The target was the carrier domain of atrochrysone carboxylic acid synthase from Aspergillus fumigatus.

Target sequence: STESPIVHRAMALIAAETAIELTELSDETAFSSIGVDSLLSLVLAEKFTAEFHLDFRSSLFLDCPTIGDLKAWLIDYC

Starting minibinder: GPEEAEAAYEEAEALVVRLYEEMKANPEFTRAEAEEAAQLVVEAAEELADRGDEEKLRELIQLVEDVLEAGPTKERVEELQRKVRELVQ

Backbone model:
């Protein structure tokens, strides 16, 4: 099946903010390993909120420490 | 009160994101420099919110707003960092 449009757009935003190629963001990739700390978590939460028109908080990246975790969360809650 | 300090903290968070984005857009700054300055401000906001110090949070907000209005330069951001460190002492 095709990847969810929301998941695809979220990965594109992460790739843009981390300067990591979209193809290098595997499910096993930890956000801490690609520089998503407290500041970038705030930045990404703001961009997700604007993109998806939902209230995203930076604590999402504590609850979802890997790309795969975030994908699963987005599928379940979005 | 604690609700007012929390509201101020959320306002400061939005300003930190704007400051970071404007520094990143300015070739004068490296990404590391932008991250360092923005991280200092967000840490200060967190500390002041933990103390419940709405007055100092409003001072922090004003300091960041002044830099955003004038446009971040190396000199303005270095001065901001110094003032922020003094504010949280």
């Amino acid at each position: 099946s095709t990847e969810s449009p929301i998941v695809h757009r979220a990965m594109a935003l992460i790739a843009a903010e981390t300067a990591i190629e979209l193809t290098e963001l595997s499910d096993e990739t930890a956000f801490s390993s690609i520089g998503v700390d407290s500041l970038l978590s705030l930045v990404l939460a703001e961009k997700f909120t604007a993109e998806f028109h939902l209230d995203f908080r930076s604590s999402l990246f504590l609850d979802c420490p890997t790309i795969g975790d975030l994908k699963a969360w987005l599928i379940d809650y979005c | 009160g604690p609700e007012e300090a929390e509201a101020a903290y959320e306002e400061a968070e939005a300003l930190v994101v704007r400051l970071y984005e404007e520094m990143k857009a300015n070739p004068e700054f490296t990404r590391a420099e932008a991250e360092e300055a923005a991280q200092l401000v967000v840490e200060a906001a967190e500390e002041l919110a933990d103390r419940g110090d709405e007055e100092k949070l409003r001072e922090l907000i004003q300091l960041v707003e002044d830099v955003l209005e004038a446009g971040p330069t190396k000199e303005r951001v270095e001065e901001l960092q110094r003032k922020v460190r003094e504010l949280v002492q």

All structures and binding outcomes here were computed predictions, and none was measured.

## Step 1: K24->R

The binder's K24, on helix 1, formed a salt bridge with target E17. Following K24->R, predicted binding was essentially unaltered. Arginine kept the charge but found no stable partner, which suggested that the bridge contributed little. The starting design remained the template, the best design so far and the basis for the next mutation.

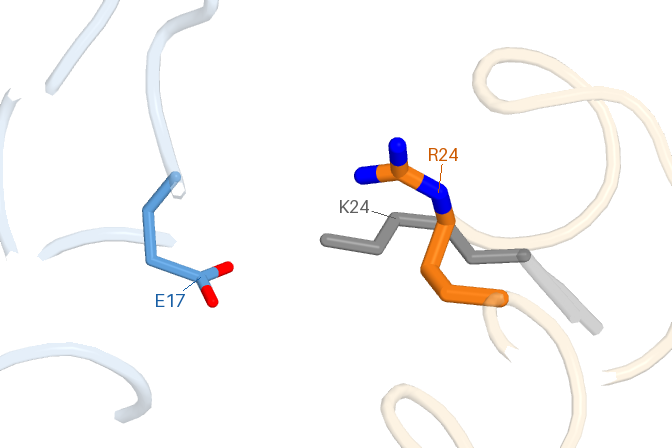
K24->R beside target E17, with the old side chain gray, the new one orange and target residues blue. Each close-up shows one of several predicted models, with close polar atoms joined by dashes; only those that persist from model to model count as bonds in the text.

## Step 2: E10->Q

On helix 1, binder E10 made a salt bridge with target R57. Carrying E10->Q, the binder was expected to attach about as firmly as the template, which was kept. The neutral glutamine only grazed R57, so this charge pair also seemed dispensable.

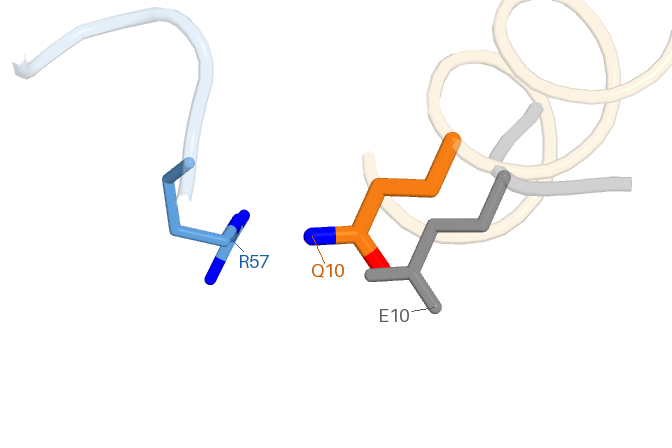
E10->Q with target R57.

## Step 3: E35->Q

Binder E35, on helix 2, rested against target L39. The E35->Q variant was predicted to bind far more strongly and became the template.

Q35 hydrogen-bonded to target D37 and the backbone of target G35, and lay against L39 and L40. Nearby, binder Q39 gained contact with target D37 and L39 and a hydrogen bond to the backbone of target S38. Replacing a carboxylate with an amide probably removed repulsion from D37 while supplying a hydrogen-bond donor of the same reach.

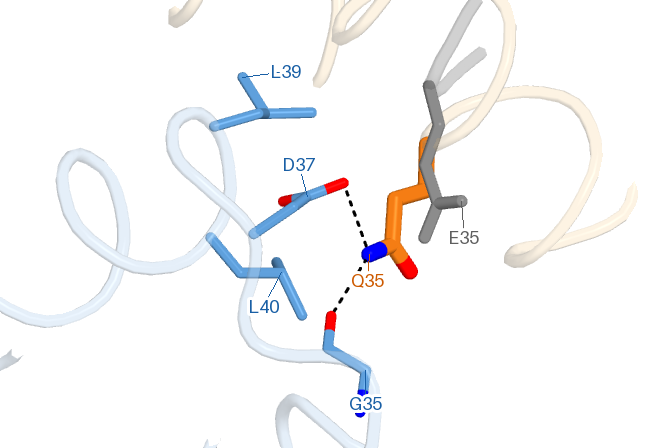
E35->Q with target G35, D37, L39 and L40.

## Step 4: V17->E

Binder V17, on helix 1, sat against target L42 and V43. Once V17->E was introduced, the modelled interaction weakened greatly, and the mutation was dropped. The glutamate still met L42 but lay near the target's like-charged E46, and binder Q39 lost its backbone hydrogen bond to target S38. An acid was probably ill suited to a hydrophobic patch bordered by another acid.

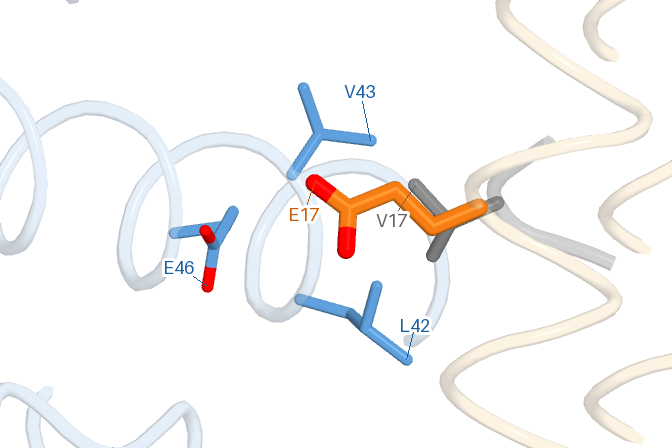
V17->E with target L42, V43 and E46.

## Step 5: A38->F

The methyl group of binder A38, on helix 2, lay against target L39. In the predictions, A38->F appeared to compromise binding severely, so the template stood. The binder could not be placed reliably on the target, leaving no contacts to interpret. The likeliest reason was a lack of room for the ring.

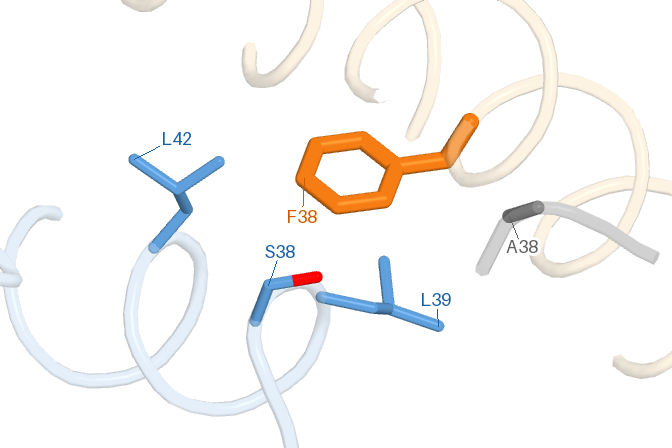
A38->F with target S38, L39 and L42.

## Step 6: Q35->S

Binder Q35 hydrogen-bonded to target G35 and D37 and touched L39 and L40. Following Q35->S, predicted binding was reduced, and glutamine stayed. Serine only brushed L39, while binder Y20 lost contact with target L40 and binder Q39 let go of target D37 and S38. Although polar, serine was presumably too short to reach the target's loop.

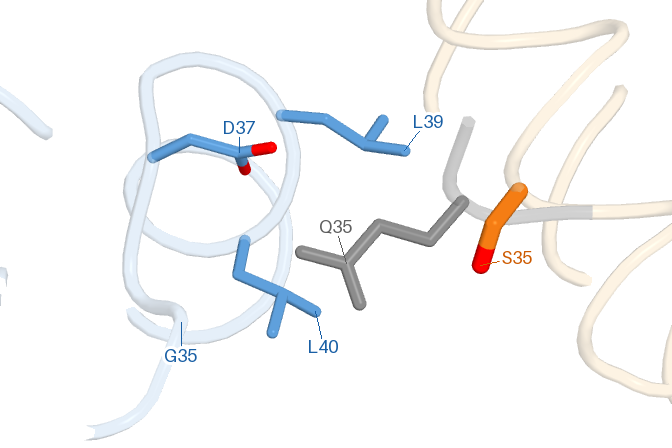
Q35->S with target G35, D37, L39 and L40.

## Step 7: Q35->W

The same binder glutamine, linked to the target's loop at G35 and D37, was next replaced by tryptophan. Carrying Q35->W, the binder was expected to attach far less firmly, and the template was kept. The ring leaned on target L39, but the hydrogen bonds were gone, as were binder Q39's contacts with target D37 and S38. Bulk apparently could not replace a well-placed amide.

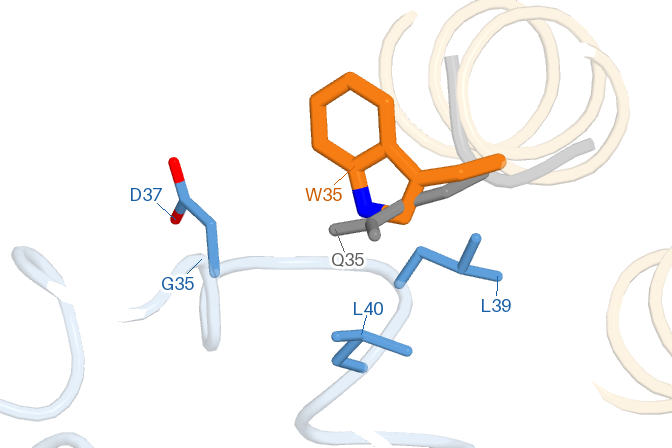
Q35->W with target G35, D37, L39 and L40.

## Step 8: A38->G

Binder A38 still rested on target L39. The A38->G variant was predicted to bind more strongly than the template and replaced it, with E35->Q retained.

Glycine hardly touched L39, and binder Q39 also stopped packing against that leucine, so the contacts alone did not explain the gain. Taken with the phenylalanine result, it suggested a tight spot where L39 fitted best with no side chain opposite it.

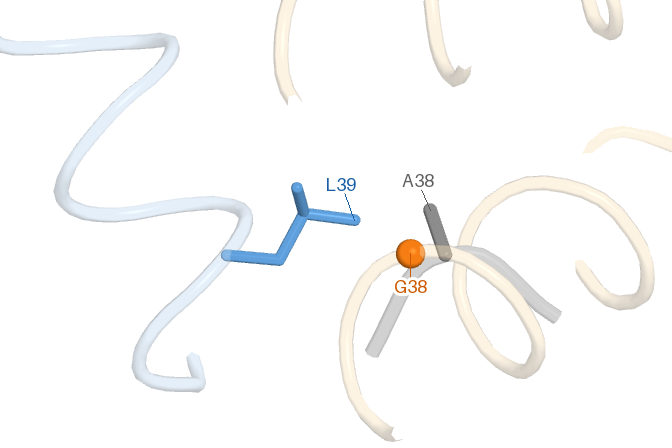
A38->G with target L39.

## Step 9: A5->V

Binder A5, early in helix 1, had no lasting contact with the target. Once A5->V was introduced, the modelled interaction persisted much as before, and alanine stayed. Valine was likewise out of contact, which probably explained the indifference. Elsewhere, binder K24 came near the like-charged target K47 at no evident cost.

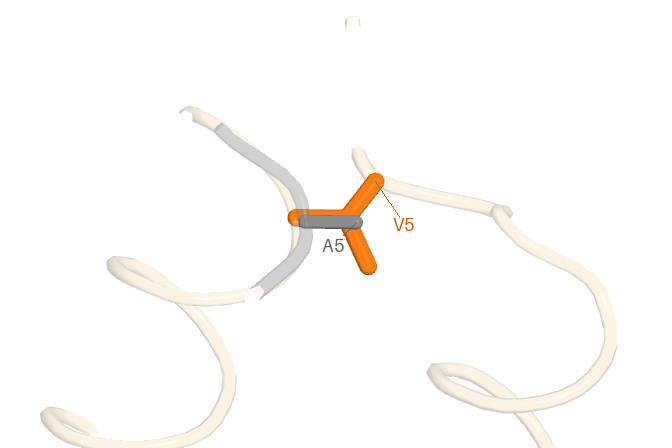
A5->V, with no target residue close enough to be drawn.

## Step 10: E13->W

Binder E13, on helix 1, lay against target L42. In the computed comparison, E13->W appeared to compromise binding and was not kept. Tryptophan also met L42, but binder V17 lost its contact with that leucine. The large ring may have fitted this surface less well than the flexible glutamate.

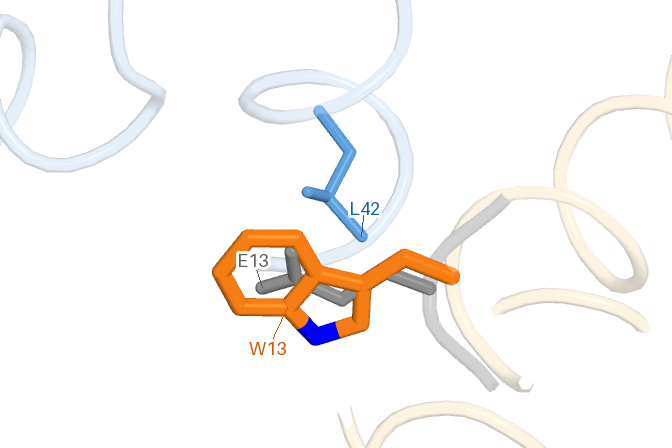
E13->W with target L42.

## Step 11: E46->D

The binder's E46, on helix 2, only skimmed target S38. Following E46->D, predicted binding was about the same, and the template was unchanged. The shorter aspartate made no persistent contact, suggesting that so faint a touch had been worth little.

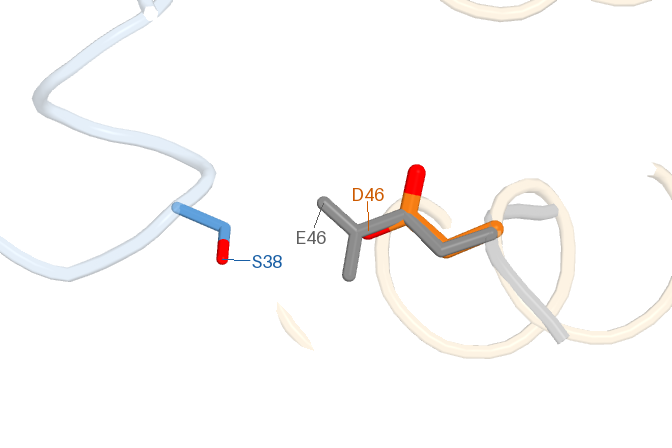
Binder E46->D with target S38.

## Step 12: Q39->Y

Binder Q39, on helix 2, lay against target D37 and S38 and hydrogen-bonded to the backbone of target S38 and L39. Carrying Q39->Y, the binder was expected to attach with roughly equal firmness, so glutamine stayed.

Tyrosine kept only the contact with D37, and binder Q35 no longer packed against that aspartate. However, binder E43 gained a hydrogen bond to target S38, which may have offset the losses.

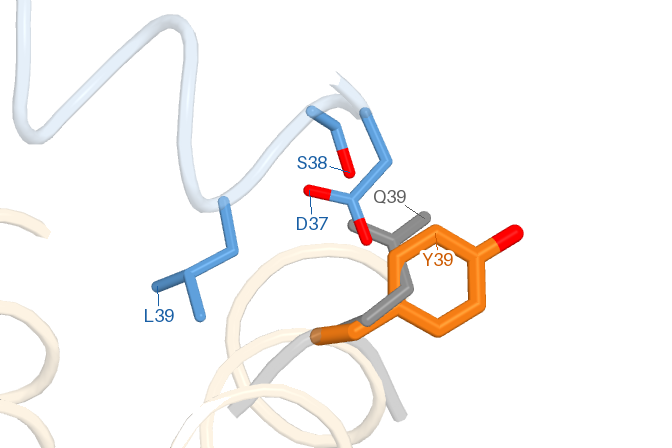
Q39->Y with target D37, S38 and L39.

## Step 13: V16->A

Binder V16, on helix 1, made only glancing contact with target L39. The V16->A variant was predicted to bind more strongly and became the template, keeping E35->Q and A38->G.

Alanine also merely grazed L39. Binder Q39 and V42 stopped packing against target S38, and binder K24 approached the like-charged target K47. These changes did not explain the gain, although a smaller side chain might have let the binder's helices settle differently.

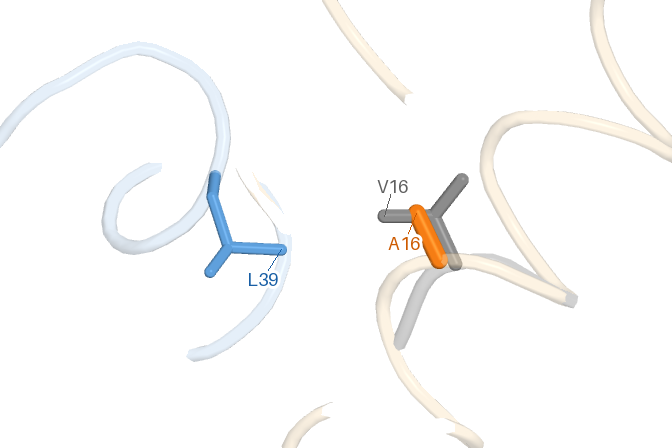
V16->A with target L39.

## Step 14: E46->A

In the new template, binder E46 still only brushed target S38. Once E46->A was introduced, the modelled interaction remained largely unaltered, and the mutation was not adopted. Alanine held no contact with the target. Together with the aspartate variant, this implied that neither length nor charge mattered much here.

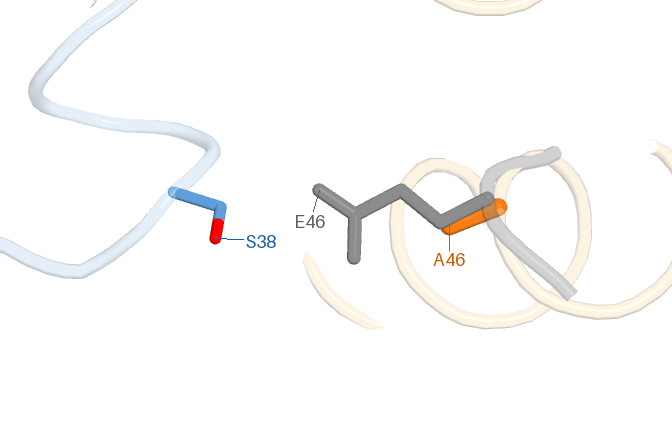
Binder E46->A with target S38.

## Step 15: E13->W

Binder E13, still against target L42, was changed to tryptophan again, now alongside V16->A. According to the predictions, E13->W appeared to compromise binding, and glutamate stayed. The ring met L42, and this time no contact was lost elsewhere. The earlier loss at binder V17 therefore could not be the whole explanation, and the contacts left the cause unclear.

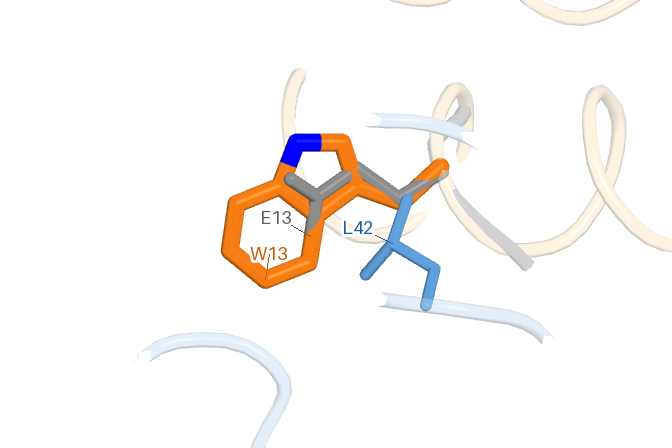
E13->W with target L42.

## Step 16: R31->K

Binder R31, on helix 2, hydrogen-bonded to the backbone of target T18. Following R31->K, predicted binding was practically unaltered, and the template stood. Lysine lost that bond and only lightly touched target E17 and L40. The bond was probably a minor contributor, though the need for a positive charge went untested.

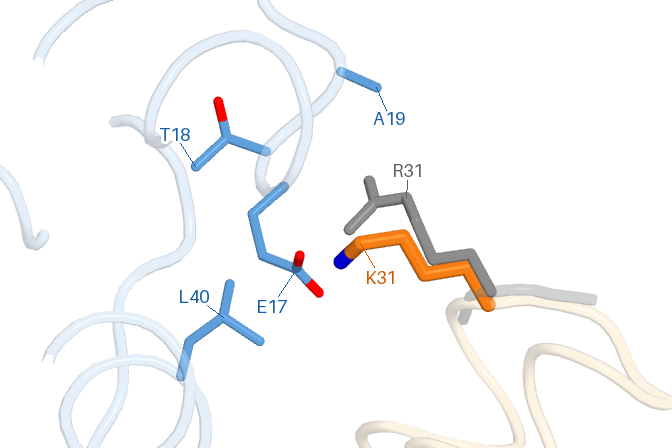
R31->K with target E17, T18, A19 and L40.

## Step 17: Q35->S

With A38->G and V16->A in place, binder Q35 hydrogen-bonded to target G35 and D37 and nestled against D37, L39 and L40. Carrying Q35->S, this binder was expected to attach far less firmly, so glutamine was retained. Serine scarcely reached L39, and binder Q39 lost its bond to the backbone of target S38. As before, the short side chain seemed unable to support the polar network around the loop.

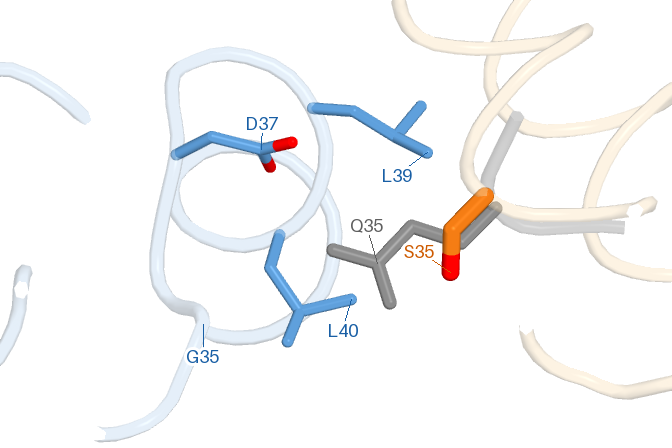
Q35->S with target G35, D37, L39 and L40.

## Step 18: V17->W

Binder V17 still fitted against target L42 and V43. The V17->W variant was predicted to bind far more weakly than the template and was discarded. Tryptophan only skimmed target L39, V43 and E46. Packing was also lost between binder Q35 and target D37, and between binder V42 and target L42. The ring, though hydrophobic, was probably too large to let the surfaces close.

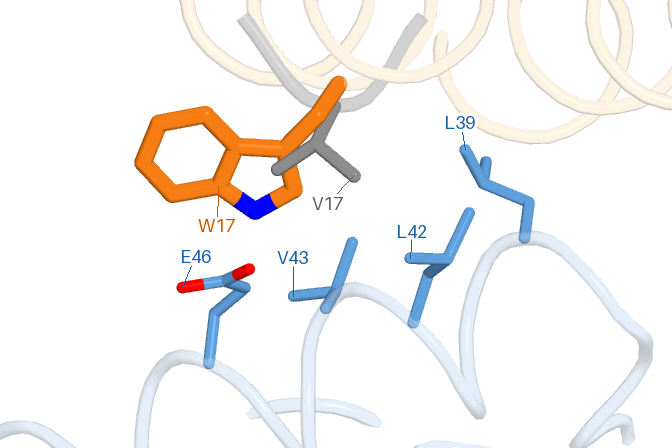
V17->W with target L39, L42, V43 and E46.

## What this target wants from a binder

The best design carried E35->Q, A38->G and V16->A, and was predicted to bind far better than the start.

Final sequence: GPEEAEAAYEEAEALAVRLYEEMKANPEFTRAEAQEAGQLVVEAAEELADRGDEEKLRELIQLVEDVLEAGPTKERVEELQRKVRELVQ

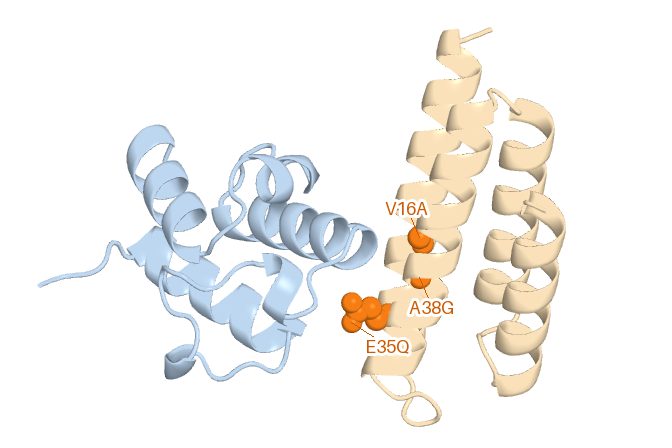
The final complex, with the target pale blue, the binder pale orange and the side chains that differ from the start as orange spheres.

Above all, the predictions favored glutamine at binder position 35, where a neutral amide could reach target G35 and D37 while lying against L39 and L40. Glutamate, serine and tryptophan all fared worse. They also favored a compact hydrophobic valine at binder position 17, facing target L42 and V43, and small residues near target L39, namely glycine at binder position 38 and alanine at 16.

In the confidently modelled final interface, binder Y20 covered target L39, L40 and V43 and hydrogen-bonded to target E17. Binder V42 met target L39 and L42, and binder E21 formed a salt bridge with target K47. These binder positions were never mutated, so their importance remained untested.

The mutations tried at binder positions 5, 10, 24, 31, 39 and 46 made little predicted difference, even when a salt bridge or hydrogen bond disappeared. What the predictions disfavored was an acid at binder position 17 or 35, near the target's own acids, and a bulky aromatic ring at 13, 17, 35 or 38.